Side-chain recognition between a nanobody and an IS1595 family transposase

The target is an IS1595 family transposase from Eubacteriales, possibly a single domain of it.

Target sequence: MNDILPEELQKMLDFFNAATEAVENELAAEFACPLCGGKAYASKASTNGHVHAYCSKCDANFME

Starting nanobody, numbered sequentially rather than by an antibody scheme: QVQLVESGGGLVQAGGSLRLSCAASGFTSSINATYWYRQAPGKEREWVAAIFDFIGETRYADSVKGRFTISRDNAKNTVYLQMNSLKPEDTAVYYCNVITVVGRGEIEEYWGQGTQVTVSA

The predicted pose of the binder on its target:
């Protein structure tokens, strides 16, 4: 595990975990961005379960 | 199969420039962060720079701020380290380290083979 920038890695994990939790039982959801408090959006592909999420305020983003 | 290929190293005189590349292929998940490290003979590996693709932010070690720039070309899935105003103390093998998230709370990391940079006085 890379230890030099643990705060940035934790931010990455916090955003991923919030997004995957928001779509645990649905294909699309809004959630509060854990980084900035802005409105974020997550979706899950029904065919493979891949999650895509982005925050409309701080532009945090991931795509499986 | 996942591959990280570093290139761009070489011999250069002090004050010169080099651009290192870390080309990624075979990844099925998004790359979330890429780090550059370096290791000089007889010394511990030290962090140089990072790009956090996830939030579009970059960070630099104090010893390279203002001289080195990390960037990403998404079309080529390649991260670059532009090294300017090189000094003999920058001599090292440079490694890229790629981070992906593979599940809830889980991270995988991948390392390249390294590319030698030698800066002569």

All structures and binding outcomes here are computational estimates, and none has been measured.

1. The first variant changes Y to F at position 35, A to E at position 50 and R to K at position 59, and is a poorer predicted binder than the starting design. Originally, binder Y35 rests against target N2, binder A50 grazes target L5, and binder R59 forms a salt bridge with target E8. The variant cannot be placed reliably, so its contacts are unknown. A new carboxylate beside the target's leucine is one plausible liability. The starting design remains the current lead.

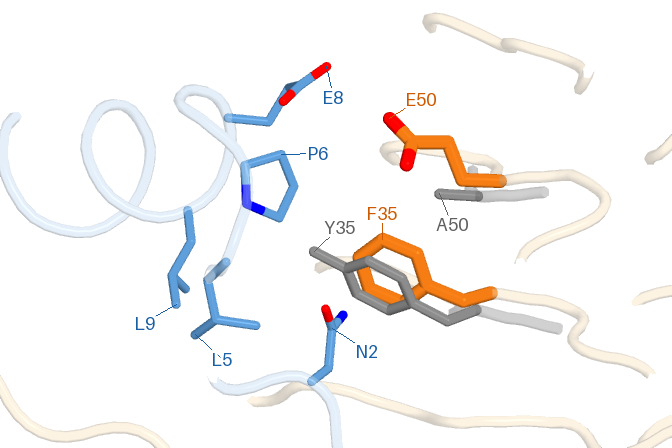
Y to F at position 35 and A to E at position 50, with old side chains gray, new ones orange, and target residues, including N2, L5 and E8, blue. Here and below, any dashes link polar atoms that lie close in one sampled model; the description keeps to bonds found in a majority of the models.

2. Mutating F to V at position 52 and V to M at position 101 is predicted to weaken binding. In the current lead, binder F52 covers target L5 and E8, while binder V101 meets the helical patch of target M12, L13 and F16. No dependable pose emerges. Both replacements are hydrophobic, so the difficulty may be one of shape.

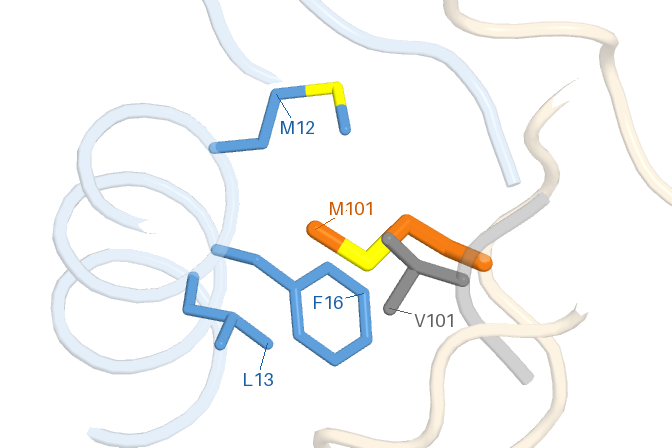
V to M at position 101, beside target M12, L13 and F16.

3. F to L at position 52, together with G to N at position 105, is predicted to be harmless but brings no clear gain. Binder L52 still reaches target E8 but loses target L5. Binder N105 supplements the backbone hydrogen bond to target N17 with one from its side chain. Loss and gain may cancel, and neither mutation is kept.

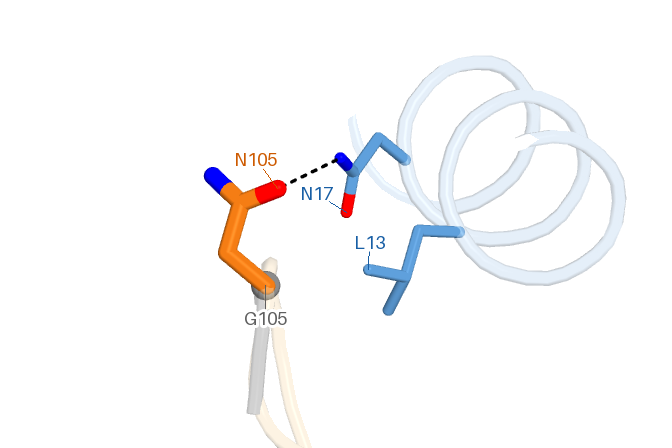
G to N at position 105, near target L13 and N17.

4. The combination of F to L at position 54, G to H at position 56 and G to D at position 105 is predicted to strengthen binding greatly. Binder F54 lies against target K11 and M12, whereas L54 settles among target M12, F15, A60 and F62, preserving the backbone hydrogen bond to target N61. The branched side chain seems to fit better between helix and strand. Binder H56 hydrogen-bonds to target N61 and the backbone of target D59, where glycine makes no lasting contact, and binder D105 adds a side-chain bond to target N17. The credit cannot be divided, and all three mutations enter the current lead.

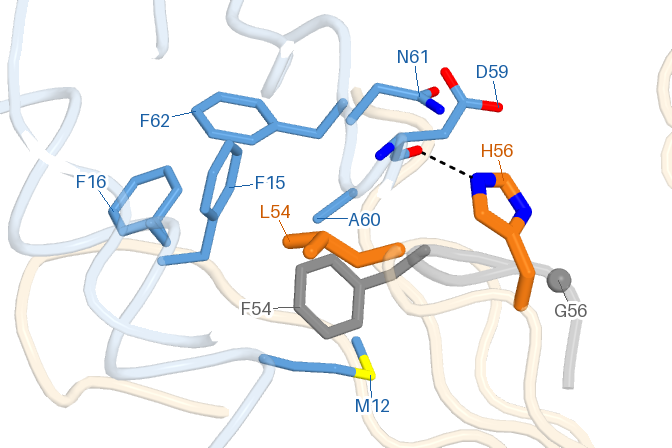
F to L at position 54 and G to H at position 56, with target M12, F15, D59, N61 and F62.

5. A variant with I to Y at position 55 and G to L at position 103 is strongly disfavored by the calculation. In the current lead, binder I55 lies along target E8 and K11, and binder G103 just brushes target F16. Both mutations add bulk, and losing glycine may restrict the CDR3 loop, but without a trustworthy pose these explanations remain conjecture.

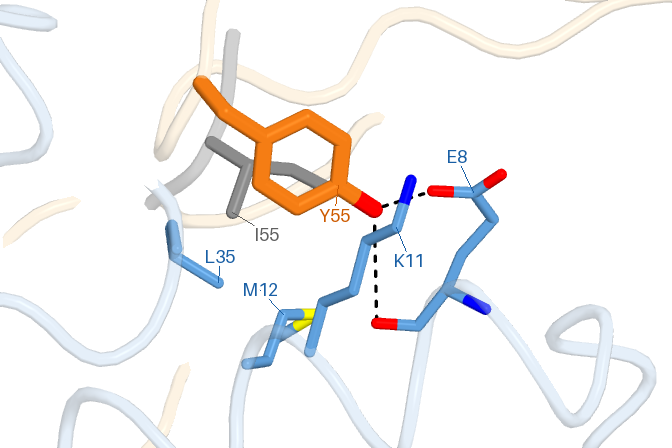
I to Y at position 55, among target E8, K11, M12 and L35.

6. Changing N to I at position 32 and L to K at position 54 gives a much poorer predicted binder. Binder N32 has only a glancing contact with target M12, while binder L54 occupies the nonpolar site around target M12, F15 and F62. The variant has no reliable placement. The cost of burying a lysine charge in that site is a likely contributor.

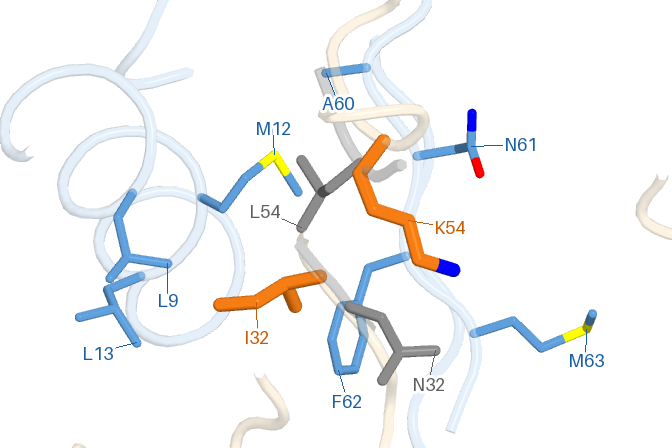
L to K at position 54 and N to I at position 32, near target M12, A60, N61 and F62.

7. L to F at position 54, V to I at position 101 and D to G at position 105 are together predicted to be very harmful. Binder F54 returns to target K11 and M12, giving up target F15, A60 and F62, and binder G105 no longer hydrogen-bonds to target N17. Binder I101 gains contact with target M12, which apparently cannot offset the two reversions.

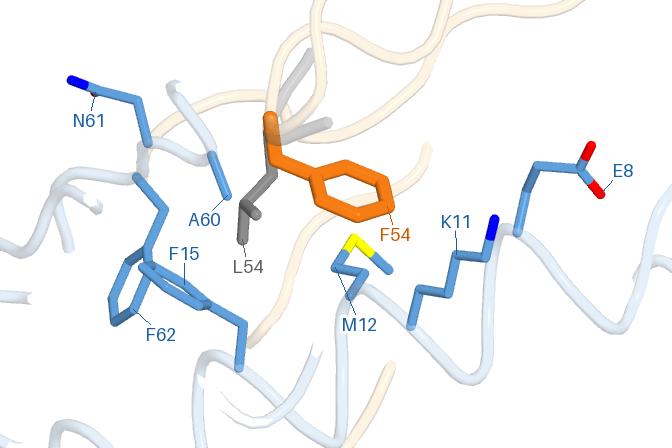
L to F at position 54, with target K11, M12, F15 and F62.

8. The single mutation D to T at position 53 is predicted to be helpful. Binder D53 only skims target M12 and T53 has no persistent partner, so direct contacts do not explain the gain. Elsewhere, binder N32 meets target M12, binder I55 reaches target L35, and binder R104 pairs with target E21, while binder I31 leaves target F16 and F62. Removing a charge near a nonpolar surface may let the loops settle differently. T53 joins the current lead.

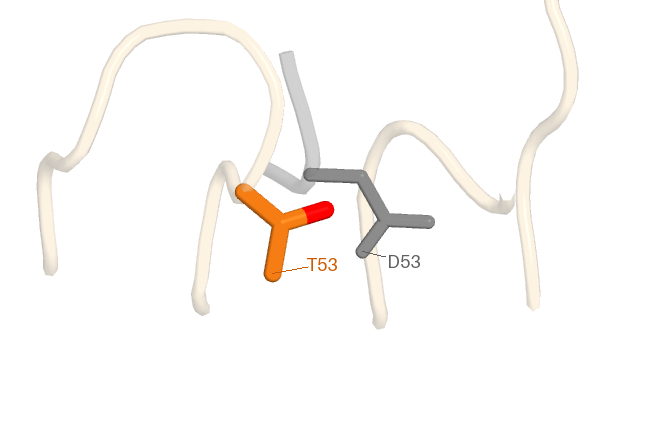
D to T at position 53, with no target residue close enough to be drawn.

9. With N to K at position 97, G to N at position 103 and D to S at position 105, the variant is far inferior by the score. Binder K97, like the asparagine, scarcely reaches target N2, and position 103 trades one faint contact region for another. Binder S105 keeps a side-chain hydrogen bond to target N17 but loses the backbone one. The salt bridge from binder R104 to target E21 also disappears, suggesting a displaced CDR3.

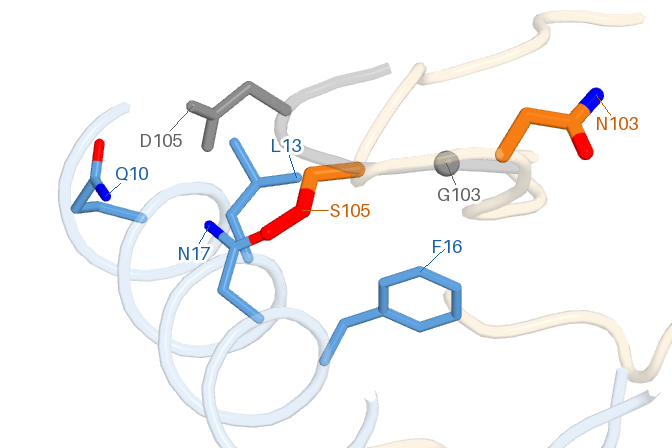
D to S at position 105 and G to N at position 103, near target L13, F16 and N17.

10. The next variant carries L to F at position 54, T to R at position 100 and V to I at position 101, and is disfavored by the calculation. Binder F54 retains target M12 and F15 but exchanges packing against target N61 and F62 for target K11. Position 100 holds no steady contact in either form, and binder I101 adds target M12. Looser packing against the strand may account for the loss.

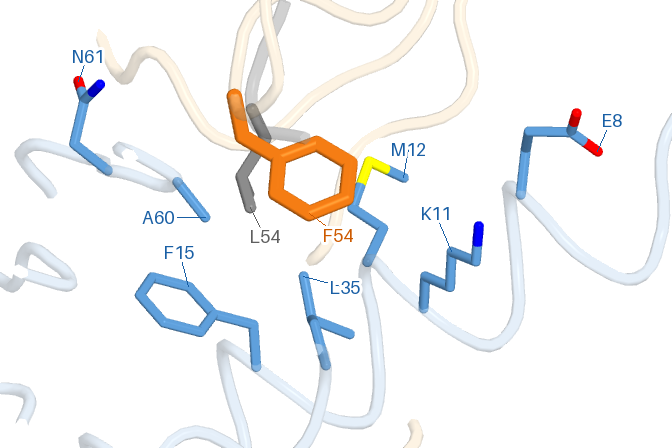
L to F at position 54, beside target K11, M12, F15 and N61.

11. Mutating I to R at position 55, H to N at position 56 and D to N at position 105 is predicted to weaken binding sharply. Binder I55 contacts target E8, K11, M12 and L35; arginine instead touches target A60 and brings its positive charge close to target K11. Binder N56 loses the histidine's hold on target D59, and binder N105 lacks the backbone bond to target N17. Repulsion and lost hydrogen bonds probably compound each other.

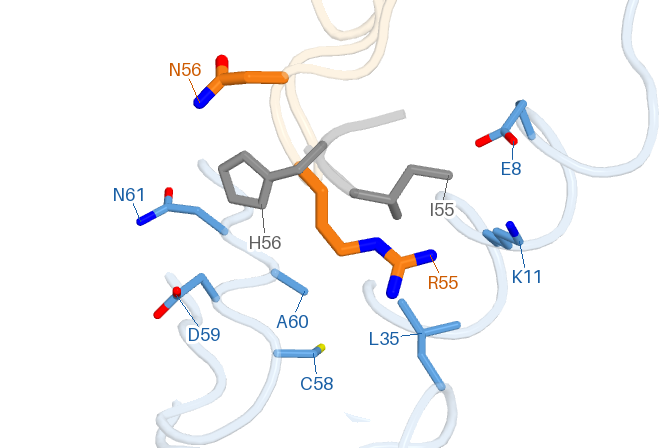
I to R at position 55 and H to N at position 56, with target K11, L35, D59 and A60.

12. L to R at position 54, R to Y at position 104 and E to Q at position 106 yield a much poorer predicted binder. No credible pose is found. The mutations put a charge where binder L54 meets target M12, F15 and F62, and remove the charge that pairs binder R104 with target E21. Either seems more consequential than altering binder E106, which hardly contacts target L13.

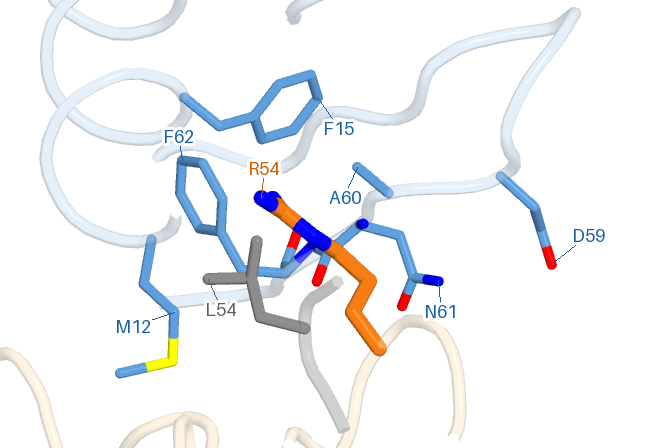
L to R at position 54, laid onto the earlier design's pose, with target M12, F15, N61 and F62.

13. Pairing T to I at position 58 with V to I at position 101 is favored by the calculation. Neither residue at position 58 steadily engages the target. Binder I101, one carbon larger than valine, keeps target L13 and F16 and extends to target M12, while binder S30 gains target F62. Fuller coverage of the hydrophobic helix face is a reasonable explanation, although an indirect effect of binder I58 is possible. The losses in variants 7 and 10 may therefore stem from the mutations accompanying I101. Both isoleucines pass into the current lead.

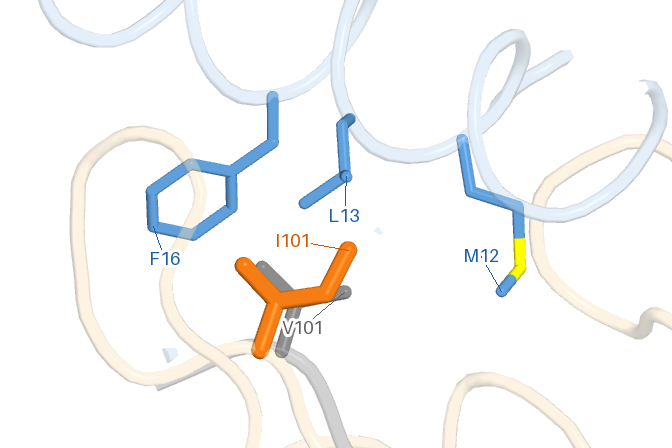
V to I at position 101, against target M12, L13 and F16.

14. L to F at position 54 with H to N at position 56 is predicted to be very harmful. Binder F54 here touches more of the target than leucine does, adding target F16 and N61. However, binder N56 forfeits the histidine's hydrogen bonds to target D59 and N61, and binder S30 loses its backbone pairing with target M63. Broader packing at one position apparently cannot replace hydrogen bonds along the strand.

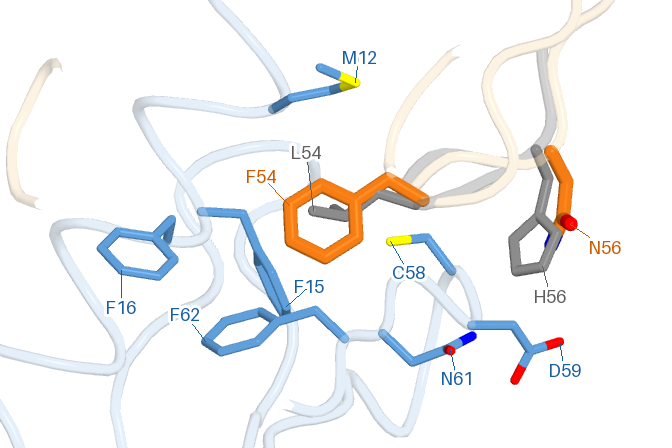
L to F at position 54 and H to N at position 56, near target M12, F16, D59 and N61.

15. Changing S to D at position 30 and E to T at position 109 leaves predicted binding about the same. Binder D30 preserves the serine's hydrogen bonds to the backbone of target M63 and adds packing against that residue. Binder T109 rests on target M1, which the glutamate only grazes. With the strand pairing intact, these changes seem tolerated, but they are not carried forward.

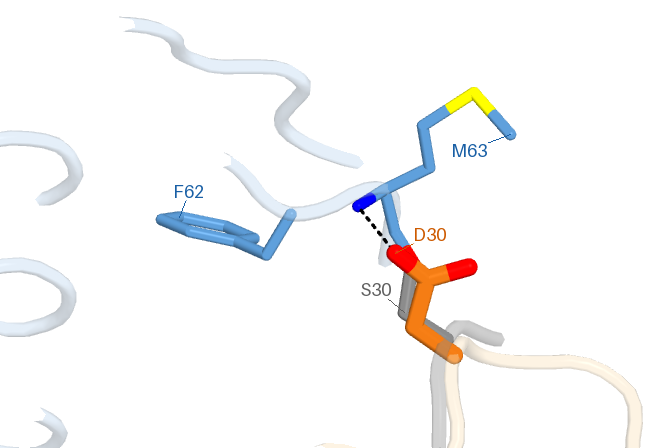
S to D at position 30, beside target F62 and M63.

16. A variant combining L to F at position 54, I to V at position 101 and D to N at position 105 is far inferior by the score. Binder F54 keeps the leucine's partners and binder N105 keeps the bonds to target N17, but binder V101 releases target M12. In CDR1, binder S29 loses target E64 and binder S30 loses its backbone pairing with target M63. As in variant 14, the bulkier ring may be accommodated at the expense of the neighboring loop.

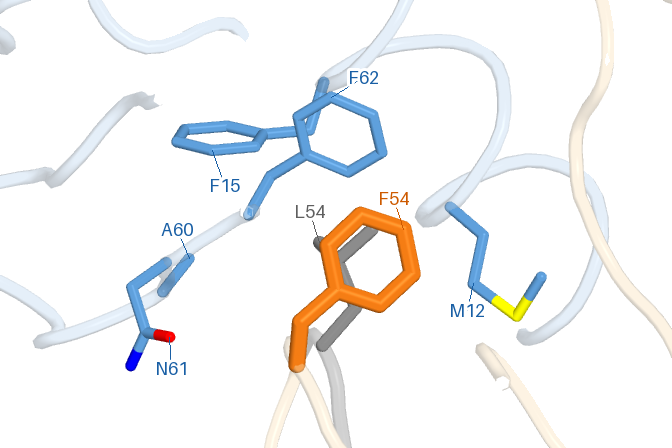
L to F at position 54, among target M12, F15, A60, N61 and F62.

17. L to R at position 54, R to H at position 59 and I to Y at position 107 are strongly disfavored by the calculation. Binder R54 hydrogen-bonds to target N61 but abandons target M12, F15 and F62. Binder H59 loses the salt bridge to target E8, and binder S30 again loses its backbone pairing with target M63. Closer contact between binder Y107 and target L9 appears to be poor compensation.

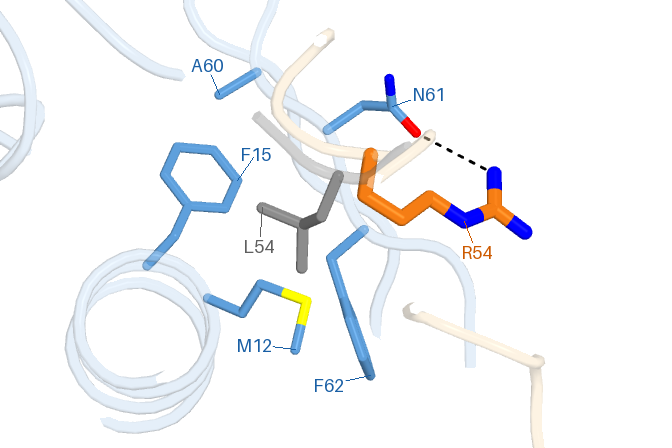
L to R at position 54, with target M12, F15, A60, N61 and F62.

The best design overall is variant 13, a far better predicted binder than the start, with a confidently modelled interface. It differs from the start at binder T53, L54, H56, I58, I101 and D105.

Final sequence: QVQLVESGGGLVQAGGSLRLSCAASGFTSSINATYWYRQAPGKEREWVAAIFTLIHEIRYADSVKGRFTISRDNAKNTVYLQMNSLKPEDTAVYYCNVITIVGRDEIEEYWGQGTQVTVSA

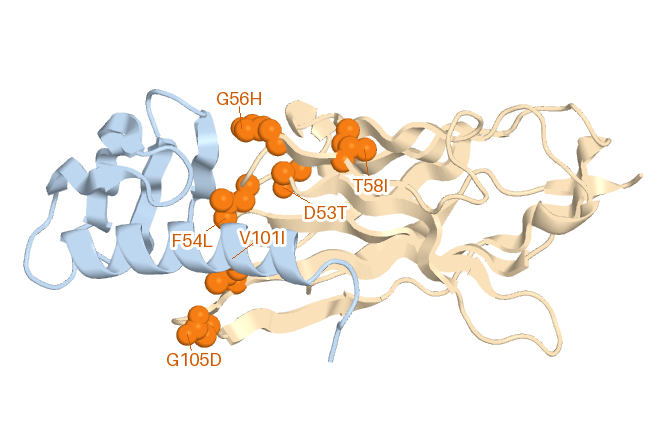
The whole final complex, with the target pale blue, the binder pale orange and the side chains that differ from the start as orange spheres.

The predictions favor a binder that covers the target's hydrophobic surface around M12, F15, F16 and F62 with branched aliphatic side chains: leucine at position 54 and isoleucine at positions 55 and 101. Binder Y35, Y37, W47 and F52 supply aromatic packing around target I4 and L5. At the rim, the favored partners are polar: binder H56 for target D59 and N61, serine or aspartate at position 30 for the backbone of target M63, binder D105 for target N17, and binder R59 and R104 for target E8 and E21, respectively. Threonine is preferred to aspartate at position 53, the only mutation tested alone.

The calculations disfavor variants that place a positive charge or phenylalanine at position 54, arginine or tyrosine at position 55, or asparagine at position 56, although each appears only alongside other mutations. Across the series, they favor added hydrophobic contact when the hydrogen bonds to the target's strand and to its N17 stay in place.